Engineer: The target is the mRNA interferase EndoA: MEMELKKYDIVIADFGEDEFAGEQAGVRPCVIIQNNTGNKHSCTTIVMALTTKIKKLRQPTHFLLIPGSDNGLRQESMVLGECIRQISKERIIGKIGSVENTDDRSEIKRVYNANFGED

The starting minibinder is: QNEFYSAKEIINTLETLIDYLEDFQEAKKEGDGDGFTYRDLKQFIKLFQYLMKILAKNNSKDFAKAFQ

This is the structural model for those sequences.
């Protein structure tokens, strides 16, 4: 059925097979970071991958997102600001929640900026 | 809605808390000027509060079983 996507939504997406070392692959949660005009009108969106493999907690492009009633996560998951990818909406299996906590939104914005804007 | 957390889930959160402390201790040893920041403290407290929440949720029914 038709899925409405908004910035800060947490979705499960299928990234497909790992064709090259280091690329994100498989079925995993991610957060929508594309603006809502794009989300409304494009067949694609832009995401940051999440991982439950918690390493390098203090890396500037990492933010540990804690499960909450808003985001739909069961386990703490690291937002990977260095793992930005445009994906087809067809890769999205379903929506599990949305980041509504304002501090968490600020941290997601910070890790995006840490990857692009801090140097 | 699953209202219980497994011992593995609790241990994973505990290990994450320990990783925070180890990362801070390693940065202090190396003389890293950044050290333990206010942002690090906020995240540590949030994770600790989350751990307390899941332990409290288990406490009502199967808390002892989660630690066997």
């Amino acid at each position: 059925m038709e899925m409405e996507l908004k910035k800060y939504d947490i979705v499960i997406a299928d990234f497909g097979e790992d064709e090259f070392a280091g690329e994100q692959a498989g079925v995993r949660p991610c957060v929508i970071i594309q603006n809502n005009t794009g989300n409304k009108h494009s067949c694609t969106t832009i995401v940051m991958a999440l991982t439950t493999k918690i390493k390098k907690l203090r890396q500037p492009t990492h933010f540990l997102l804690i499960p909450g009633s808003d985001n739909g996560l069961r386990q703490e998951s690291m937002v990977l600001g260095e793992c930005i990818r445009q994906i087809s909406k067809e890769r999205i299996i379903g929506k599990i929640g949305s980041v509504e906590n304002t501090d968490d939104r600020s941290e997601i914005k910070r890790v995006y900026n840490a990857n692009f804007g801090e140097d | 809605q699953n209202e219980f957390y497994s011992a593995k889930e609790i241990i994973n959160t505990l290990e994450t808390l320990i990783d925070y402390l180890e990362d801070f201790q390693e940065a202090k040893k190396e003389g890293d000027g950044d050290g333990f920041t206010y942002r690090d403290l906020k995240q540590f407290i949030k994770l600790f509060q989350y751990l307390m929440k899941i332990l409290a949720k288990n406490n009502s029914k199967d808390f002892a079983k989660a630690f066997q």

All structures and outcomes here are computed, not measured.

What does Phe4Leu do in the binder's opening loop?

Analyst: It is predicted to be neutral, so the parent sequence stays. Both residues hydrogen-bond to target Arg74 through their backbone, which may explain why the side chain makes little difference.

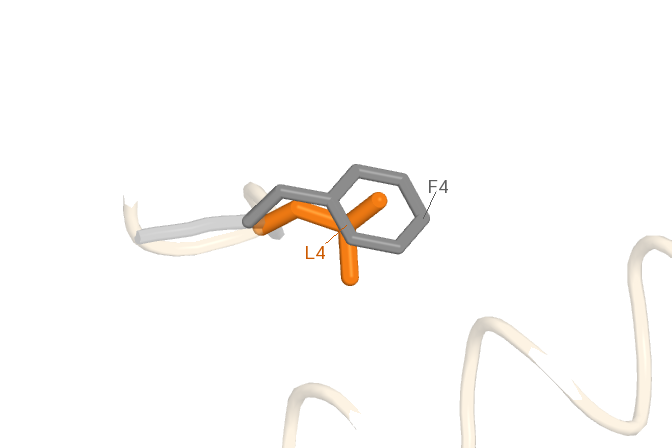
Phe4Leu is shown with the old side chain gray and the new one orange; target residues, blue in close-ups, are too distant to appear. The close-ups each come from a single predicted structure, whose polar contacts are dashed; the text goes by what most predictions agree on, which may be fewer bonds.

Engineer: And Tyr50Ala, in the binder's second helix?

Analyst: That swap is predicted to be deleterious and is dropped. Tyr50 rests against target Ile66 and Pro67, while the mutant cannot be placed reliably on the target. A methyl group is probably too small to cover that nonpolar patch.

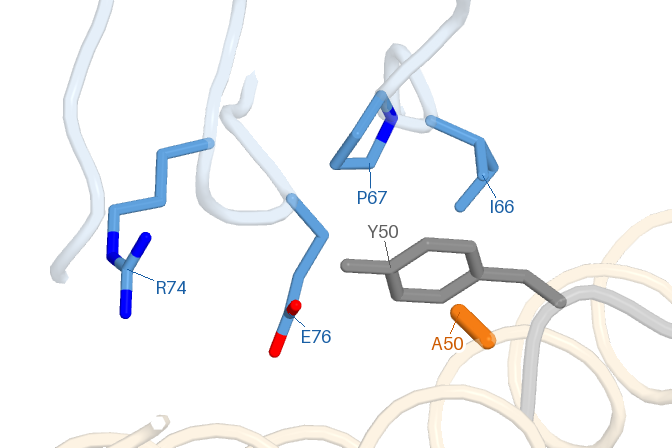
Tyr50Ala is shown with target Ile66, Pro67, Arg74 and Glu76.

Engineer: What about Asp40Thr, in the same helix?

Analyst: It is predicted to be beneficial, and this mutant becomes the parent sequence. Asp40 forms a salt bridge with target Arg58, whereas threonine has no lasting contact, and binder Gly35 also loses its backbone hydrogen bond to that arginine. In exchange, binder Glu30 pairs with Arg58, and binder Tyr20 and Asp23 meet target Leu64 and Leu57, respectively. The gain may come from this closer engagement of the first helix.

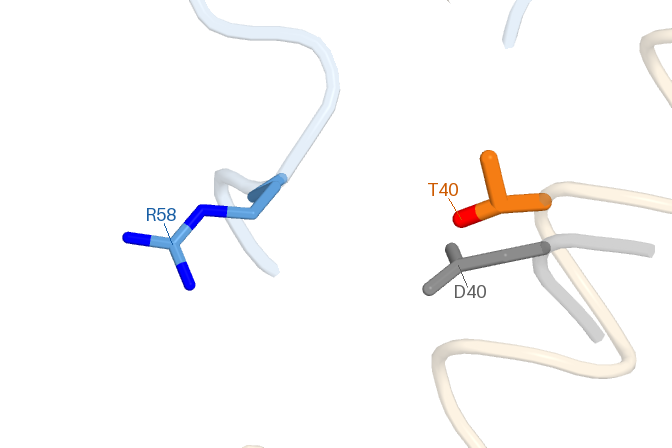
Asp40Thr is shown with target Arg58.

Engineer: How does Tyr5Gln fare in the opening loop?

Analyst: The prediction is deleterious, so Tyr5 stays. Its ring lies against target Arg74, and with glutamine the binder's placement becomes uncertain. An aromatic face suits arginine's flat, charged end, and a flexible amide is probably a poor substitute.

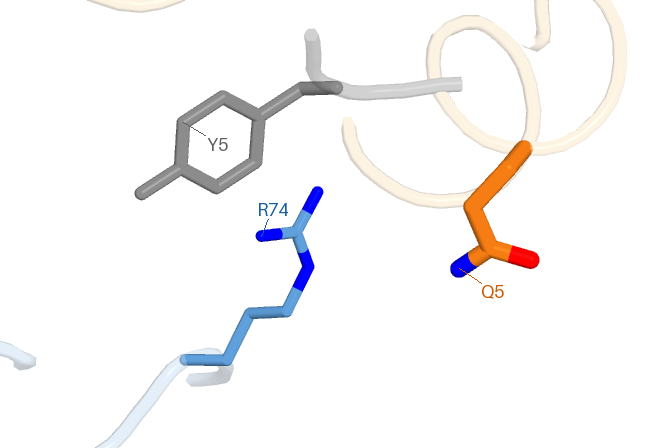
Tyr5Gln, laid onto the earlier design's pose, is shown with target Arg74.

Engineer: What if Asn12His and Glu30Trp, in the first helix, come with Tyr50Leu?

Analyst: Together they are predicted to be deleterious, and none is kept. Asn12 only grazes target Gln75 and Glu76, while histidine hydrogen-bonds to both and to the target's Thr52 backbone, and touches its Ile54. Binder Thr13 also gains a bond to Gln75. However, Trp30 gives up the salt bridge to target Arg58. Leu50 still covers target Ile66 and Pro67 but lacks the hydrogen bond that tyrosine makes in this parent sequence to the target's Arg74 backbone. The losses may outweigh the gains, though no single swap can be blamed.

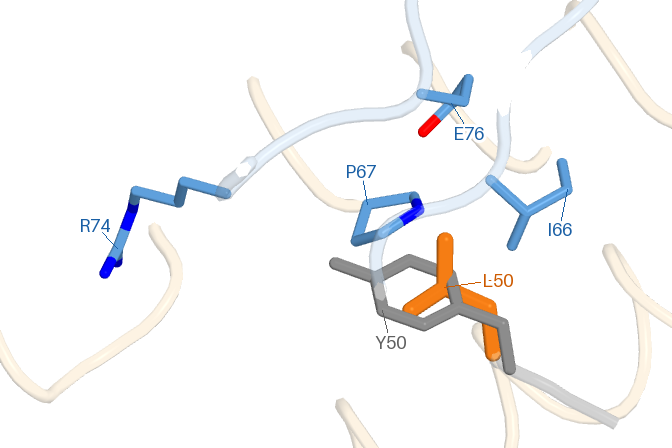
Tyr50Leu is shown with target Ile66, Pro67, Arg74 and Glu76.

Engineer: And Tyr50Ile alone?

Analyst: This mutant is predicted to be deleterious and is set aside. Isoleucine reaches target Ile66 but loses Pro67 and the bond to the Arg74 backbone. Binder Phe4 and Glu9 also lose their polar links to Arg74, as does binder Thr16 to target Glu76. A side chain branched close to the backbone may fit this loop less well than a ring.

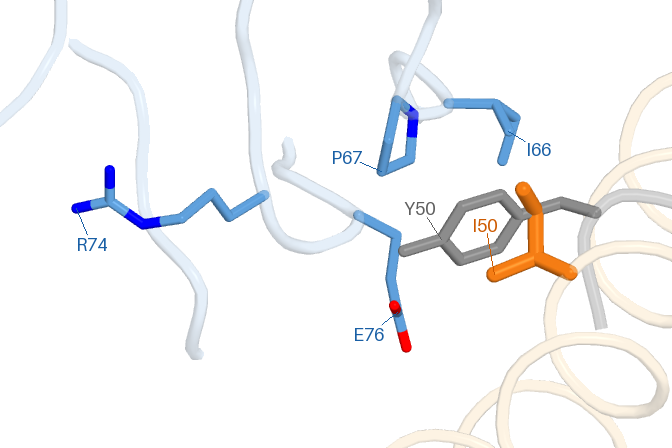
Tyr50Ile is shown with target Ile66, Pro67, Arg74 and Glu76.

Engineer: What comes of Asn12Asp with Lys42Arg and Tyr50His, the latter two in the second helix?

Analyst: The combination is predicted to be beneficial, and all three enter the parent sequence. Asp12, like asparagine, only brushes target Gln75 and Glu76. The salt bridge from binder position 42 moves from target Asp103 to Glu107. His50 keeps a ring against target Ile66 and Pro67 without bonding to the Arg74 backbone, which binder Tyr5 now does. Binder Glu9 gains contact with target Gln75, while binder Thr16 loses its bond to target Glu76. The credit belongs to the set, since no swap is isolated.

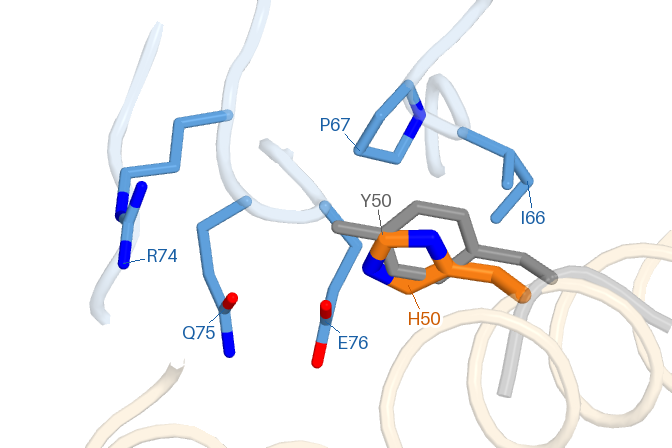
Tyr50His is shown with target Ile66, Pro67, Arg74, Gln75 and Glu76.

Engineer: How about Leu47Val, in the second helix?

Analyst: It is predicted to be strongly deleterious, so leucine remains. Leu47 sits against target Ile66 and Glu76, and the valine mutant has no dependable bound arrangement. Valine is shorter and less suited to helices, so it may both leave a gap and unsettle the helix.

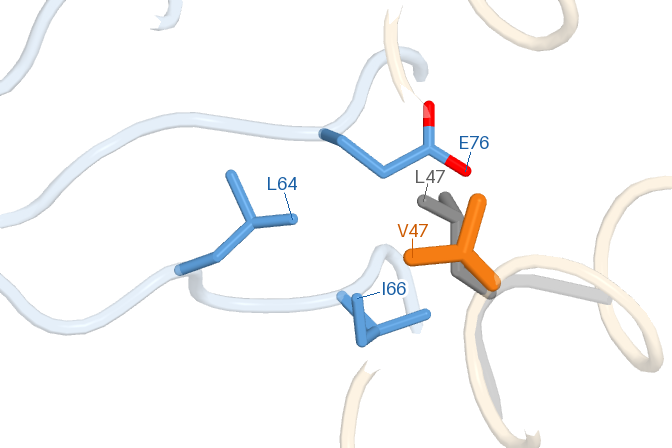
Leu47Val is shown with target Leu64, Ile66 and Glu76.

Engineer: What does Asp23Leu do in the first helix?

Analyst: The predicted effect is strongly beneficial, and Leu23 joins the parent sequence. Aspartate here touches only target Arg58, whereas leucine lies against both Leu57 and Arg58. It probably buries nonpolar surface on that leucine and on the arginine's hydrocarbon stem. The gain comes even though binder Tyr5 loses its bond to the target's Arg74 backbone.

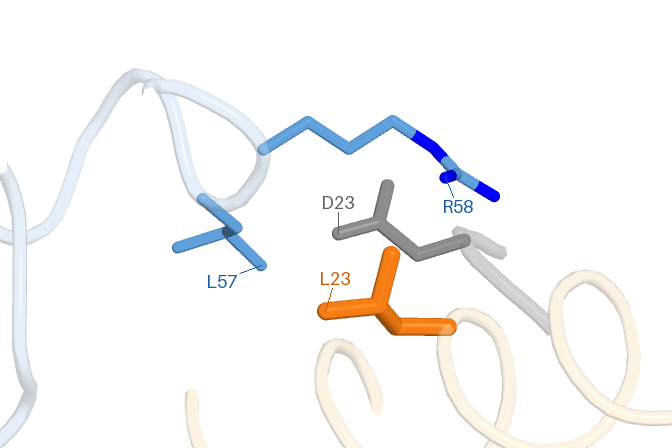
Asp23Leu is shown with target Leu57 and Arg58.

Engineer: And Lys46Met, in the second helix?

Analyst: That one is predicted to be neutral and is not adopted. Methionine preserves lysine's contact with target Ile66 but cannot form its salt bridge to Asp104. Binder Arg42 shifts a salt bridge from target Glu107 to Asp104, which may compensate.

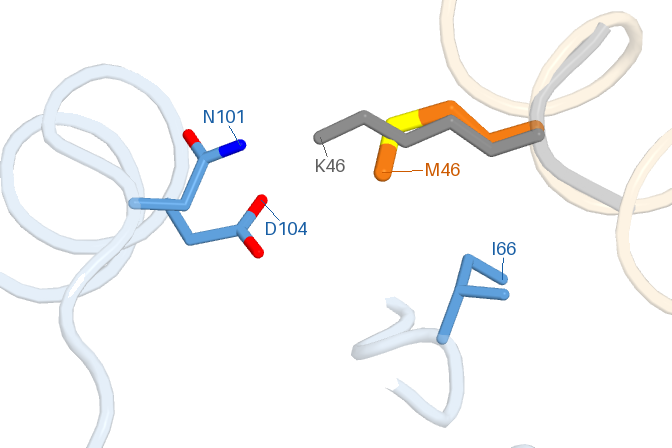
Lys46Met is shown with target Ile66, Asn101 and Asp104.

Engineer: What about Glu9Met and Tyr20Leu in the first helix, plus Phe67Leu near the end of the second?

Analyst: The set is predicted to be neutral, leaving the parent sequence unchanged. Met9 trades a salt bridge with target Arg74 for packing against it, and keeps the contacts with target Gln75. Leu20 meets target Leu57 and Leu64 as tyrosine does, and neither residue at binder position 67 holds a contact. Similar coverage may explain the tie, although opposing effects could cancel.

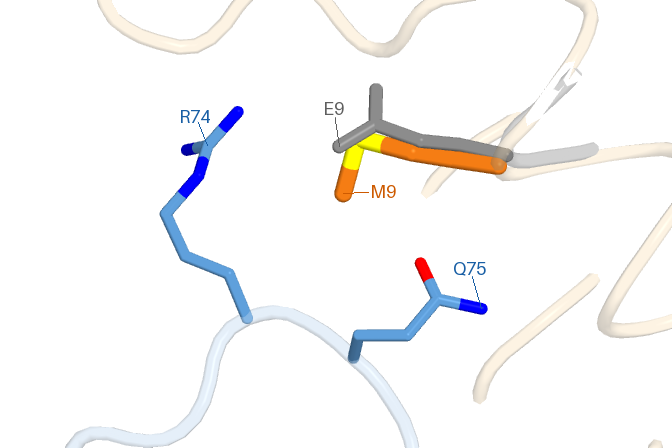
Glu9Met is shown with target Arg74 and Gln75.

Engineer: How does Phe36Asp fare in the second helix?

Analyst: It is predicted to be deleterious, so Phe36 is retained. The ring leans on target Arg58, while aspartate finds no stable partner despite its complementary charge. Binder Tyr5 regains its bond to the target's Arg74 backbone, apparently too little to offset the lost packing.

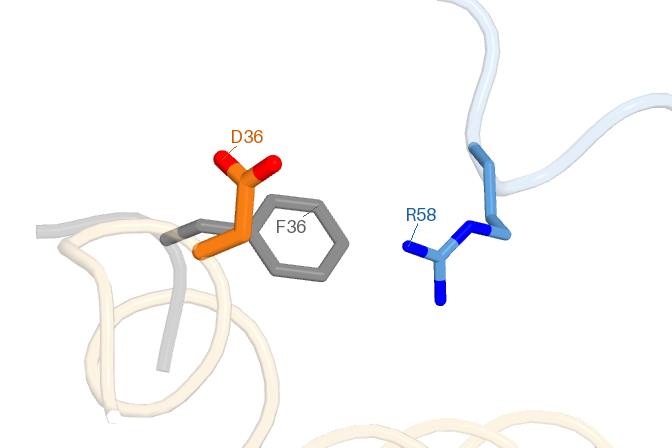
Phe36Asp is shown with target Arg58.

Engineer: What if Glu3Gln, in the opening loop, comes with Leu23Glu and His50Tyr?

Analyst: This mutant is predicted to be strongly deleterious and is discarded. Gln3 turns a glancing contact with target Arg74 into a hydrogen bond, and Tyr50 adds one to that residue's backbone. Glu23 still touches target Leu57 and Arg58 and adds a salt bridge to the latter. Binder Arg39 and Arg42, however, lose bridges to target Glu107 and Asp103, respectively. The contacts hardly explain so large a drop. A charge beside Leu57 may be costly, as Asp23Leu suggests, but the three swaps are not separated.

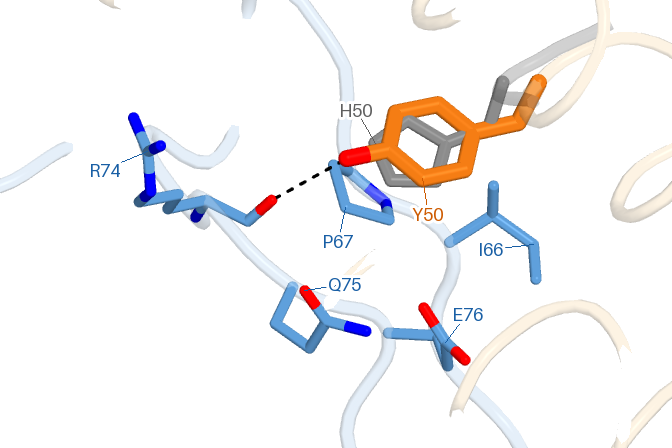
His50Tyr is shown with target Ile66, Pro67, Arg74, Gln75 and Glu76.

Engineer: And Ala27Asp, in the first helix?

Analyst: A deleterious effect is predicted, so alanine stays. Both residues only skim target Arg58, but the mutant loses binder Glu30's salt bridge to it. Another acid near binder Glu26 and Glu30 may disturb their arrangement through repulsion, and aspartate also favors helices less than alanine does.

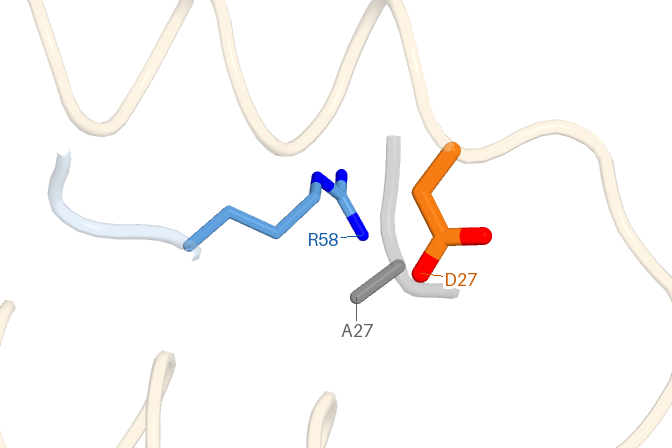
Ala27Asp is shown with target Arg58.

Engineer: What does Leu23Ala do?

Analyst: It is predicted to be deleterious, and the parent sequence keeps leucine. Alanine still touches target Arg58 but no longer reaches Leu57, while binder Tyr5 recovers its bond to the target's Arg74 backbone. This suggests that binder position 23 needs nonpolar bulk, beyond simply being uncharged.

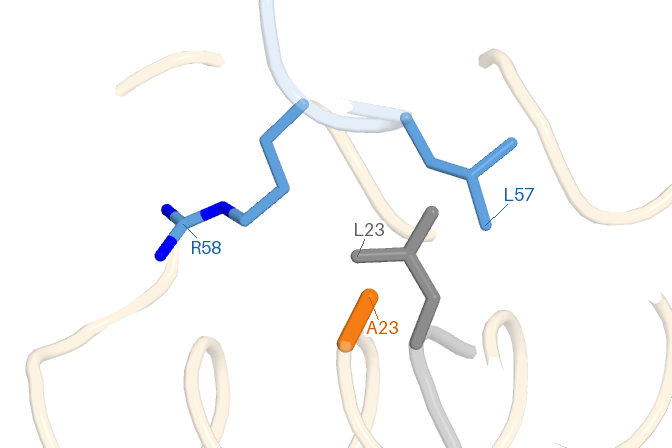
Leu23Ala is shown with target Leu57 and Arg58.

Engineer: How about Thr16Arg in the first helix, with Arg39Trp and Arg42Glu in the second?

Analyst: The trio is predicted to be strongly deleterious and is not carried forward. In the parent sequence, Thr16 touches target Ile54, Arg39 pairs with target Glu107 while lying against the like-charged Arg110, and Arg42 bridges target Asp103 and Glu107. The mutant has no trustworthy placement, so its contacts are unknown. Removing two positive charges and facing that acidic patch with glutamate is a plausible cause, though added bulk at binder position 16 or 39 could contribute.

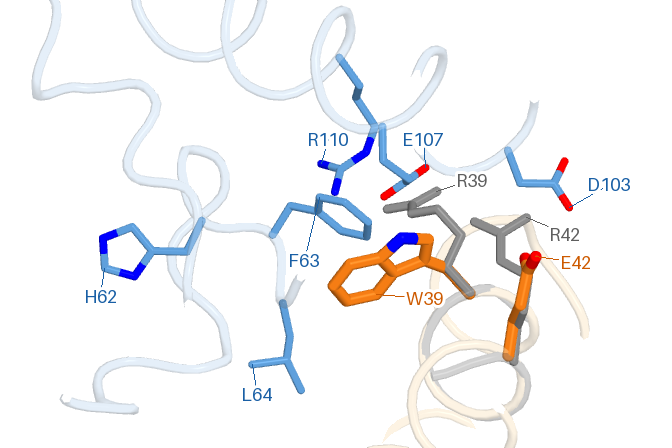
Arg39Trp and Arg42Glu, laid onto the earlier design's pose, are shown with target His62, Phe63, Leu64, Asp103, Glu107 and Arg110.

Engineer: Which design is best overall?

Analyst: The one carrying Asn12Asp, Asp23Leu, Asp40Thr, Lys42Arg and Tyr50His. Together these are predicted to be strongly beneficial relative to the start, and the interface is modelled with confidence. Its sequence is: QNEFYSAKEIIDTLETLIDYLELFQEAKKEGDGDGFTYRTLRQFIKLFQHLMKILAKNNSKDFAKAFQ

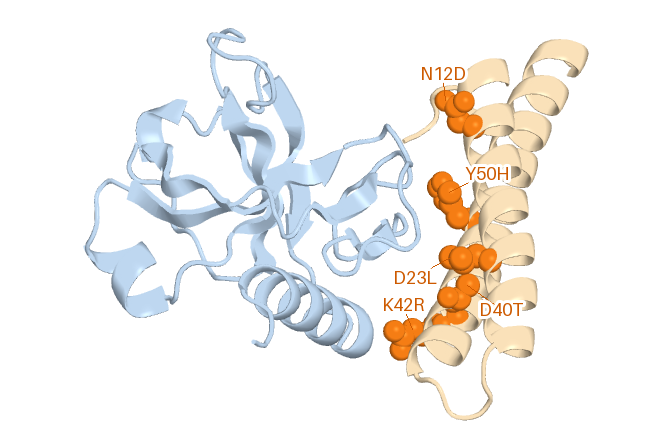
The final complex is shown with the target pale blue, the binder pale orange and the side chains that differ from the start as orange spheres.

Engineer: What does this target want from a binder?

Analyst: The predictions favor nonpolar cover for the target's Leu57 and Arg58, especially leucine at binder position 23 and phenylalanine at 36. Binder Glu26 and Glu30 supply salt bridges to that arginine, but acids at 23, 27 or 36 are disfavored. Binder position 20 covers target Leu57 and Leu64 with tyrosine, and leucine appears tolerable, though only seen alongside other swaps.

Around target Ile66 and Pro67, the predictions favor leucine at binder position 47 and a ring at 50, either histidine or tyrosine. Valine at 47 and alanine or isoleucine at 50 are choices to avoid. Target Arg74 appears to prefer an aromatic side chain at binder position 5, while position 4 works through its backbone and accepts leucine.

Facing the target's Asp103, Asp104 and Glu107, the favored design places positive side chains at binder positions 39, 42 and 46, although methionine serves about as well at 46. Overall, the predictions favor preserving close packing, and an extra hydrogen bond or salt bridge does not by itself signal a better design.